Designing an antibody Fv against an RlpA-like protein from Mycena albidolilacea

The target was the RlpA-like double-psi beta-barrel domain-containing protein of Mycena albidolilacea: MVQTILAASFYDPNGGTGACGSVLQNSDFIVALGEDTWANGAHCGATVPVTYNGHSISVTVADRCPGCNSLHGAHSIDLSRGAISALDSNYENDGIITVQWTLP

The starting heavy chain (HC) and light chain (LC), each numbered sequentially: VH: EVQLVESGAEVKKPGSSVKVSCKASGGTFKKYAITWVRQAPGQGLEWVGGFNRIYGTANYAQKFQGRVTITADESTSTAYMELTSLTSEDTAVYYCARLEPHPLNGFDPWGQGTLVTVSS VL: DIQLTQSPSSLSASVGDRVTITCQASQDISTLLNWYQQKPGKAPNLLIYDASNLHTGVPSRFRGSGSGTDFTFTISSLQPEDIATYYCQQLRSIPFTFGQGTRLEIK

Structure prediction before any mutation:
């Protein structure tokens, strides 16, 4: 099991349909994968632990982040507002946090 | 709703410098990048560079390396682009734009543009 | 650097015509290609992102398609307000490059 340190940003799905086909809400615990980990949706529905400063949550792969890698670096992810707020109570001020997670 | 307002037009002499500002309102300023694109009269769009908040550094197109500095001030939600050693070939409209990687991976919105005229 | 080549460089068409513009990338950019409209004297506006997704508020007559290196932008029925220059842009990697532009005029 290999943990990777990576950038995590956040977004609001706002009831849109994610790249895995499900309607997503801001409060859901989901993650959007960057291009280097997306693997044509092979990881859709996988549950993955994400850790920030010793705090861990589980998120479901539900979406694709097309710009994450070019802007935020290798393996970068985009967490739903619900997910990132559970990891970091200061998430709006931080904007982007460095997390540990196990790549699918 | 994010809005970007740029500083006013500048007339500059060759060899001088210009610093264009781009003030953002709305959204979480740390969450998105401000990127810069220029357009010479009658010409196409040319990416100048952008500031990367994760690494605290800017990336520049090779053409501008050594002459451009892109910075941001989080306390005022303002990005800056400074271009030095100006020549007449730098006469252009300079746009700032917001870039978020998701869900919309594109330059939106854009500032209104800042005309920089370099003439003797 | 990834180069984008648009075709044609300019065109004239009549109201109601179908207009097609192509963009070819010098290497595989997946679907990381956007289309912008720029009207004279104005900043560009994002029309299409990720090759085929219409930005909010963009009329449905605008469409994009393609992946890899070959991309197409289509206006199904040209309107007078569509007079503009159109640009493709790749966001696969820095530097984020633009096509040279396609100037569209109404006959």
């Amino acid at each position: 099991m290999v943990q990777t340190i990576l950038a995590a940003s956040f977004y609001d799905p706002n009831g849109g349909t994610g790249a895995c086909g499900s309607v997503l809400q801001n409060s859901d615990f989901i993650v959007a994968l960057g291009e280097d980990t997306w693997a044509n949706g092979a990881h859709c529905g996988a549950t993955v632990p994400v850790t920030y400063n010793g705090h861990s949550i589980s998120v479901t792969v539900a979406d694709r982040c097309p710009g994450c890698n070019s802007l935020h670096g290798a393996h970068s992810i985009d967490l739903s507002r619900g997910a990132i707020s559970a990891l970091d109570s200061n998430y709006e001020n931080d904007g982007i946090i460095t997390v540990q997670w196990t790549l699918p | 709703e994010v809005q970007l307002v740029e500083s006013g037009a500048e007339v500059k002499k060759p060899g001088s410098s210009v610093k264009v500002s781009c003030k953002a309102s709305g959204g979480t300023f740390k969450k998105y990048a401000i990127t810069w694109v220029r357009q010479a009269p009658g010409q196409g769009l040319e990416w100048v560079g952008g500031f990367n908040r994760i690494y605290g550094t800017a990336n520049y197109a090779q053409k501008f390396q050594g002459r451009v500095t892109i910075t941001a001030d989080e306390s005022t939600s303002t990005a800056y682009m400074e271009l030095t050693s100006l020549t007449s070939e730098d006469t252009a409209v300079y746009y700032c734009a917001r870039l978020e990687p998701h869900p919309l991976n594109g330059f939106d919105p854009w500032g209104q543009g800042t005309l920089v005229t370099v003439s003797s | 650097d990834i180069q984008l080549t648009q075709s044609p460089s300019s065109l004239s068409a009549s109201v109601g015509d179908r207009v097609t513009i192509t963009c070819q990338a010098s290497q595989d950019i997946s679907t990381l290609l956007n289309w912008y409209q720029q009207k004279p004297g104005k900043a560009p506006n994002l029309l299409i992102y990720d090759a085929s997704n219409l930005h909010t508020g963009v009329p449905s007559r605008f469409r994009g398609s393609g992946s890899g290196t070959d991309f197409t932008f289509t206006i199904s029925s040209l309107q007078p307000e569509d007079i503009a220059t159109y640009y493709c842009q790749q966001l696969r990697s820095i530097p984020f490059t633009f096509g040279q532009g396609t100037r569209l005029e109404i006959k």

All structures and binding outcomes here were predicted by a computational model, not measured.

Round 1. Mutating Y to L at HC position 55, N to T at LC 53 and L to D at LC 91 was predicted to weaken binding. HC Y55 had grazed target H72 and G73, LC L91 had grazed target S70, and LC N53 had no stable contact. The variant could not be placed reliably, leaving the cause unclear.

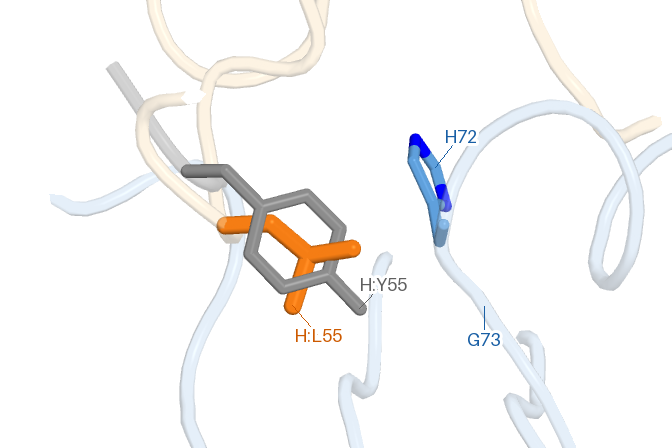
HC Y to L at position 55 near target H72 and G73, with the old side chain gray, the new one orange and the target blue. Only one of the repeated predictions is pictured each time, with dashes for its possible hydrogen bonds; the text counts only contacts that most of the models share.

Round 2. K to Q at HC 30, K to W at HC 31 and D to Q at LC 50 had a strongly unfavorable predicted effect. The lysines had hydrogen-bonded to the backbone of target N93 and F10, respectively, and LC D50 had formed a salt bridge with target R64. No dependable pose emerged, but neutral glutamine could not have replaced that charge pairing.

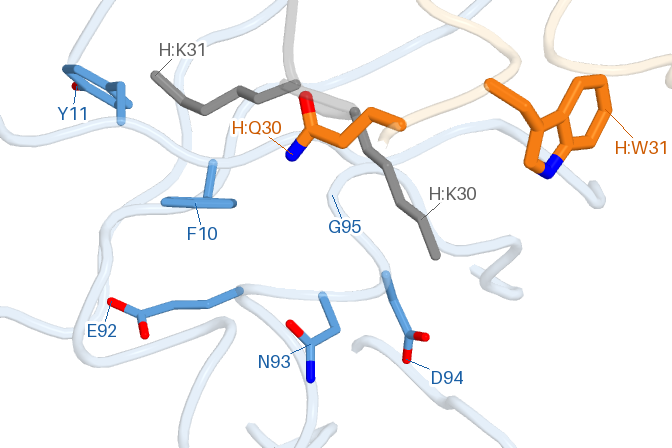
HC K to Q at 30 and K to W at 31, with target F10, N93 and D94.

Round 3. With P to T at HC 101, N to S at HC 105 and R to H at LC 92, modelled binding was much weaker than the parent sequence's. HC P101 had nestled among target C65, G67, C68, L71 and H72, with HC N105 against target P66 and G67. The new pose was uncertain, though both HC mutations plausibly disturbed this packing.

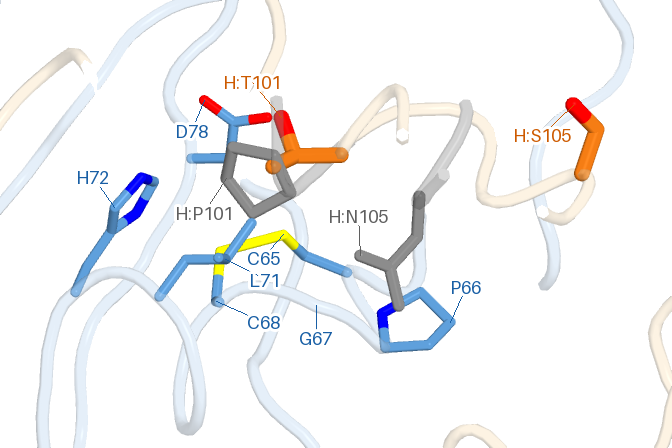
HC P to T at 101 and N to S at 105, with target C65 through C68, L71 and H72.

Round 4. P to N at HC 101 and N to F at HC 105 were predicted to make the binder far more potent. HC N101 kept the backbone hydrogen bond to target G67 and added bonds to target S9 and H72. HC F105 covered target P66 and G67 and reached L71, a largely nonpolar surface suited to an aromatic ring. Either mutation could have driven the gain, and both entered the parent sequence.

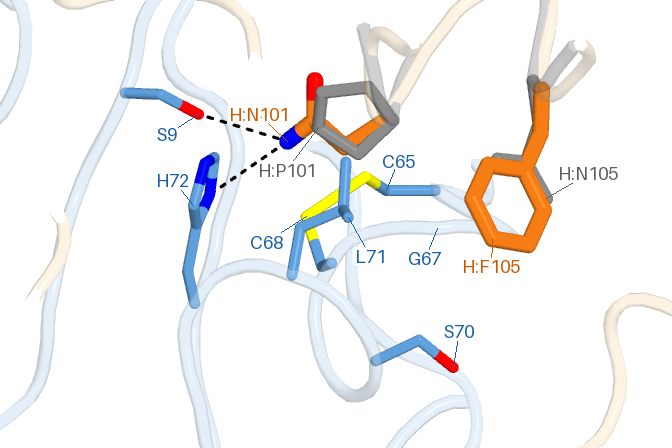
HC P to N at 101 and N to F at 105, with target S9, G67, L71 and H72.

Round 5. The computed effect of H to E at HC 102, I to V at LC 94 and F to M at LC 96 was unfavorable. HC H102 had hydrogen-bonded to target D63, D78 and the R64 backbone. Glutamate lost those bonds and put a negative charge beside target D78, probably causing repulsion. LC M96 only brushed target S70, where phenylalanine had packed.

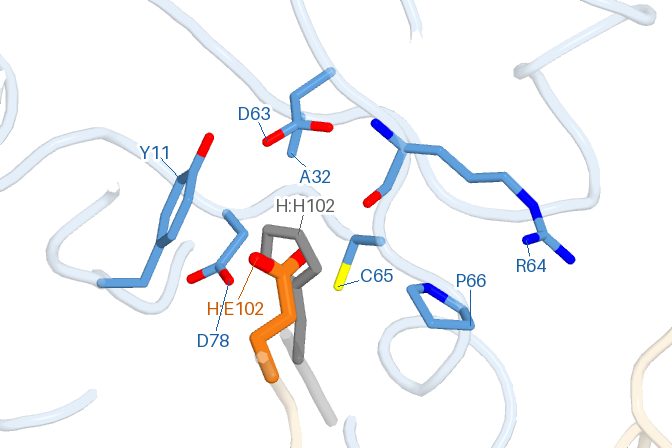
HC H to E at 102, with target Y11, D63, R64 and D78.

Round 6. The variant with N to G at HC 101 and D to A at LC 50 was expected to bind far more weakly than the parent sequence. Glycine kept only the backbone bond to target G67, alanine gave up the salt bridge to target R64, and the pose shifted.

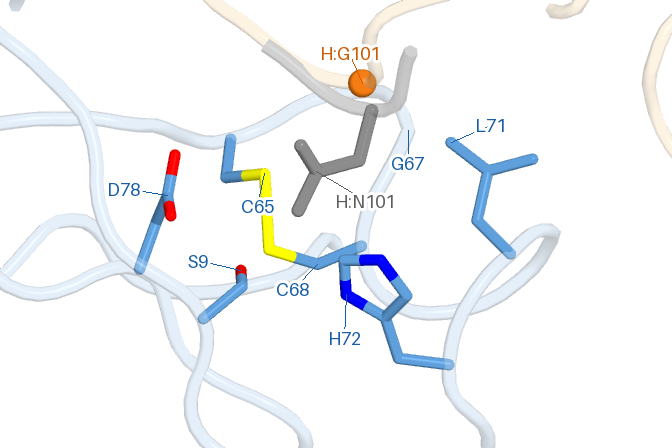
HC N to G at 101, with target S9, G67, C68 and H72.

Round 7. K to W at HC 30, N to Q at HC 101 and H to D at HC 102 sharply reduced predicted potency. HC W30 found no lasting contact. HC Q101 hydrogen-bonded to target S9, H72 and D78 but lost the backbone bond to G67. HC D102, like glutamate before it, set an acid beside target D78, a likely penalty.

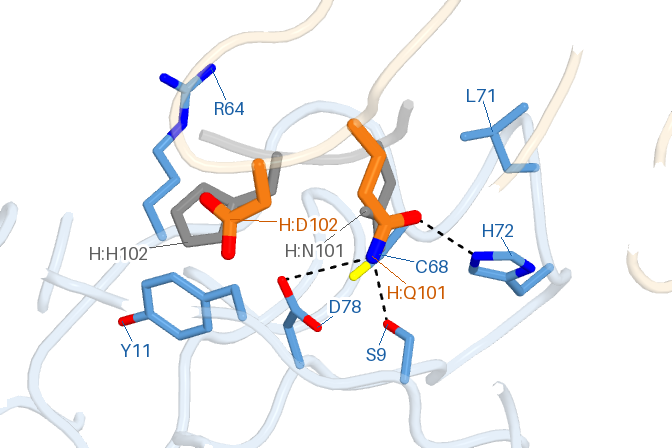
HC N to Q at 101 and H to D at 102, with target S9, Y11, H72 and D78.

Round 8. A to G at HC 33, F to P at HC 51 and N to G at HC 101 were unfavorable in the model. HC P51 gained contact with target L71, while HC F105 lost it. Glycine at HC 101 again kept only its backbone bond, suggesting that this site needed a side chain to fill it.

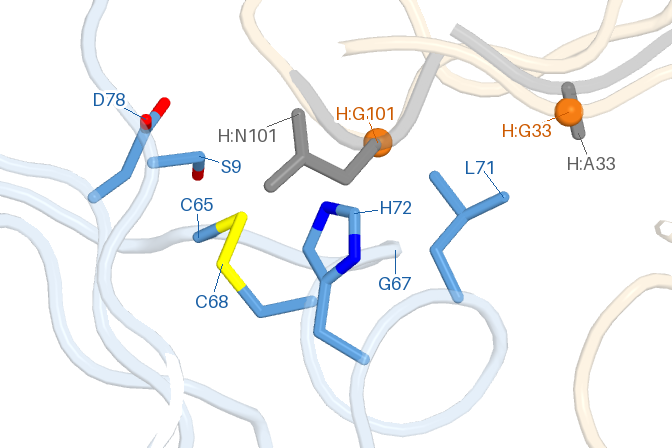
HC N to G at 101 and A to G at 33, with target G67, L71 and H72.

Round 9. With Y to L at HC 55 and R to Y at LC 92, predicted binding fell below the parent sequence's. HC 55 had no stable contact before or after, and LC 92 lost only a glancing touch on target S70. The contacts did not explain the decline.

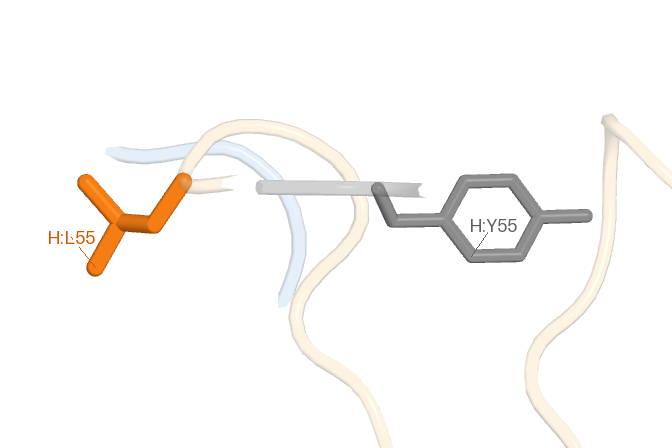
HC Y to L at 55, with the old binder overlaid on the new pose and no target residue close enough to draw.

Round 10. A to T at HC 33 and H to F at HC 102 were expected to lower potency. HC T33 lost a faint contact with target L71. HC F102 fitted against target Y11, A32, D63 through P66 and D78, but made none of histidine's hydrogen bonds. Filling this polar pocket was apparently not enough.

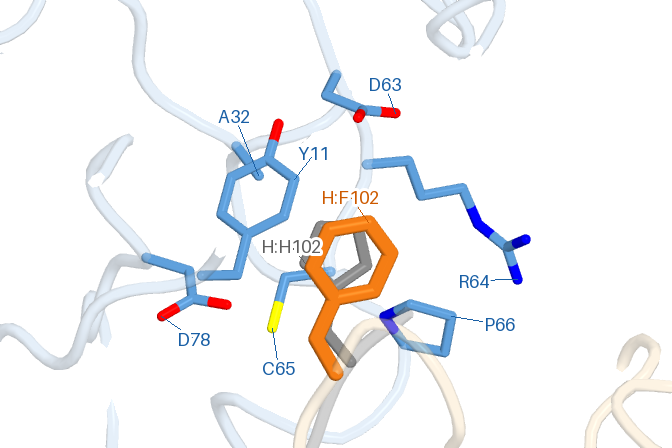
HC H to F at 102, with target Y11, A32, D63 and D78.

Round 11. H to P at HC 102 and L to N at LC 91 had a severely unfavorable computed effect, and the model could not settle on a pose. LC L91 had only skimmed target S70. Proline could not donate histidine's hydrogen bonds and may also have bent the loop.

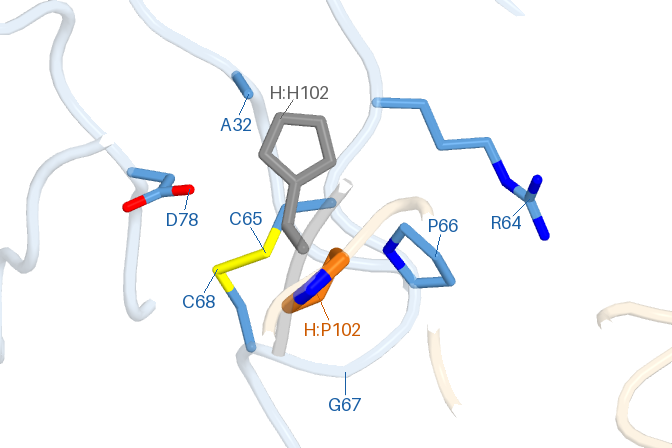
HC H to P at 102, overlaid on the earlier pose with target R64, P66 and D78.

Round 12. The variant with N to T at HC 52, Y to R at HC 55 and N to P at HC 101 was predicted to bind more strongly, and became the parent sequence. Proline traded the hydrogen bonds to target S9 and H72 for packing against L71, keeping the G67 backbone bond. HC T52 grazed target L71, and HC R55 had no stable contact. The source of the gain was unclear, but asparagine's side-chain bonds looked dispensable.

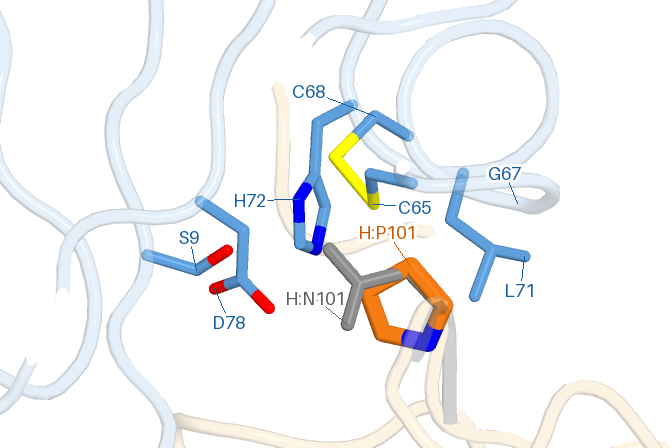
HC N to P at 101, with target S9, G67, L71 and H72.

Round 13. F to V at HC 105, D to N at HC 108 and H to Q at LC 55 greatly reduced modelled potency. Of these positions, only HC 105 had engaged the target. Valine, probably too short, lost target P66, G67 and L71, although HC L104 picked up P66 and G67. HC P101 also lost target C65 and C68.

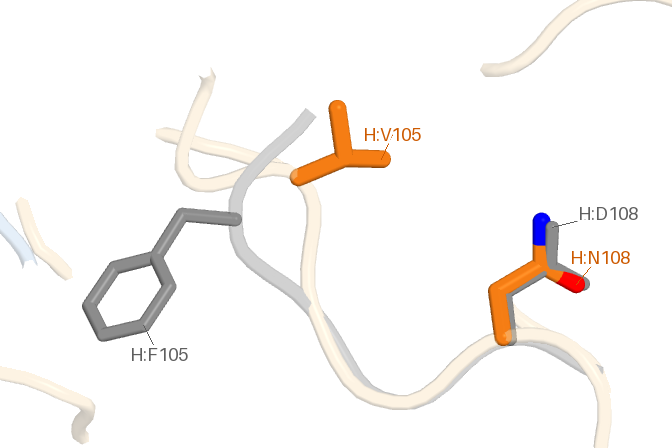
HC F to V at 105 and D to N at 108, with the old binder overlaid on the new pose and no target residue close enough to draw.

Round 14. The predicted effect of K to M at HC 31, F to N at HC 105 and I to V at LC 94 was strongly unfavorable. HC M31 lost the hydrogen bond to the target F10 backbone, and HC N105 touched only target P66. Read alongside round 4, this pointed to the value of phenylalanine at HC 105 without isolating it.

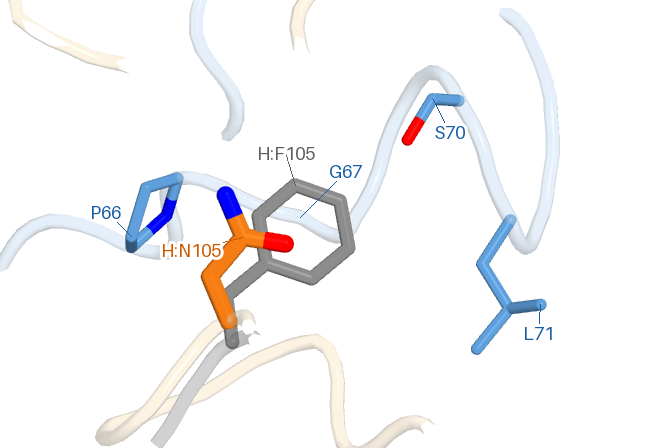
HC F to N at 105, with target P66, G67 and L71.

Round 15. With R to Q at HC 53, P to L at HC 101 and T to S at LC 31, computed binding exceeded the parent sequence's, and all three were kept. HC L101 retained proline's contacts, LC S31 still hydrogen-bonded to target R64, and HC Q53 let go of target I96. Nearby, HC T52 settled against target L71, HC I54 reached G95, and HC R55 bonded to the H72 backbone. A better-seated CDR-H2 loop may have helped.

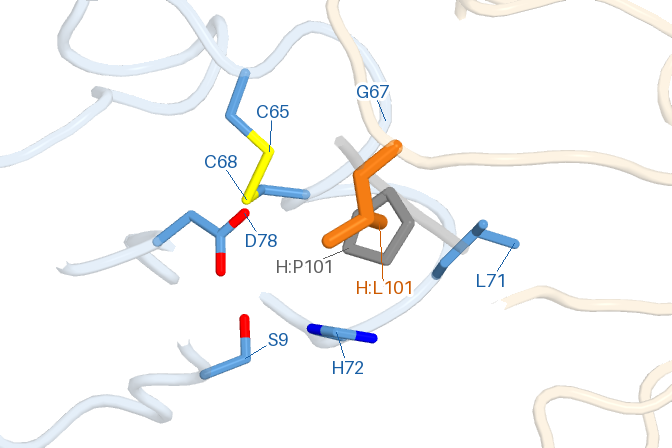
HC P to L at 101, with target C65, G67, C68, L71 and H72.

Round 16. R to Y at HC 55 and L to P at HC 101 were predicted to weaken binding. Tyrosine kept the bond to the target H72 backbone but lost I96, and proline lost target C68. HC T52 and LC F96 also slipped off target L71, suggesting a looser fit despite new hydrogen bonds elsewhere.

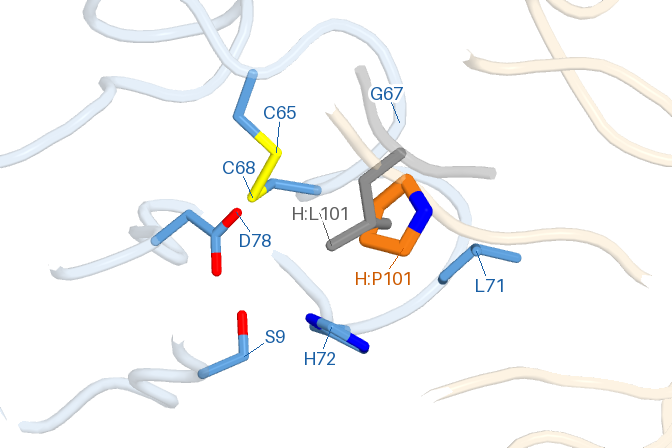
HC L to P at 101, with target C68, L71 and H72.

Round 17. K to D at HC 31, F to M at HC 105 and D to S at LC 50 were highly unfavorable in the model. They replaced the residues that had engaged target F10, the P66, G67 and L71 patch, and R64, respectively. Without a trustworthy pose, their effects could not be separated.

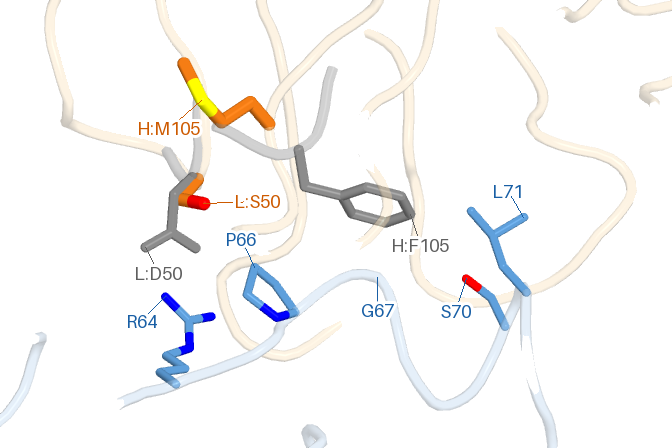
HC F to M at 105 and LC D to S at 50, overlaid on the earlier pose with target R64, P66, G67 and L71.

The best design came from round 15, with a confidently modelled interface and far stronger predicted binding than the start: VH: EVQLVESGAEVKKPGSSVKVSCKASGGTFKKYAITWVRQAPGQGLEWVGGFTQIRGTANYAQKFQGRVTITADESTSTAYMELTSLTSEDTAVYYCARLELHPLFGFDPWGQGTLVTVSS VL: DIQLTQSPSSLSASVGDRVTITCQASQDISSLLNWYQQKPGKAPNLLIYDASNLHTGVPSRFRGSGSGTDFTFTISSLQPEDIATYYCQQLRSIPFTFGQGTRLEIK

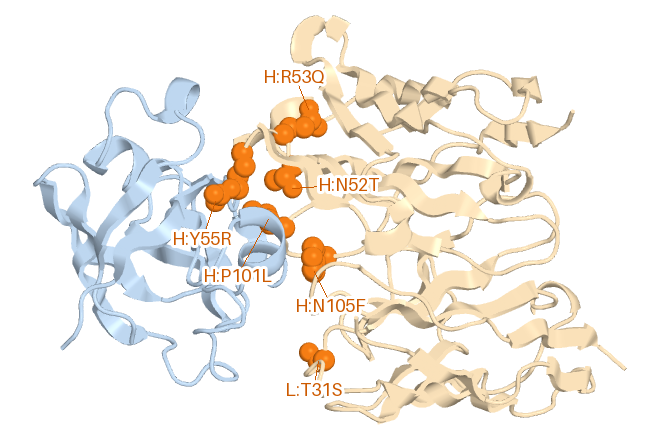
The final complex, with the target pale blue, the binder pale orange and side chains that differ from the start as orange spheres.

Although mutations were always tested in combination, the predictions favored nonpolar packing from target C65 to H72, bordered by specific polar contacts. CDR-H3 carried the core: leucine at HC 101 with its backbone bond to target G67, phenylalanine at HC 105 over target P66, G67 and L71, and histidine at HC 102 hydrogen-bonding to target D78 and the R64 backbone.

Around that core, they favored an acid at LC 50 and a small hydroxyl side chain at LC 31 for target R64, and lysine at HC 31 for the target F10 backbone. HC T52, HC L99 and LC F96 enclosed target L71, while HC I54 and R55 covered target H72 and I96. The predictions argued against glycine at HC 101, smaller side chains at HC 105, losing the salt bridge to target R64, and replacing HC H102, whether with an acid, phenylalanine or proline.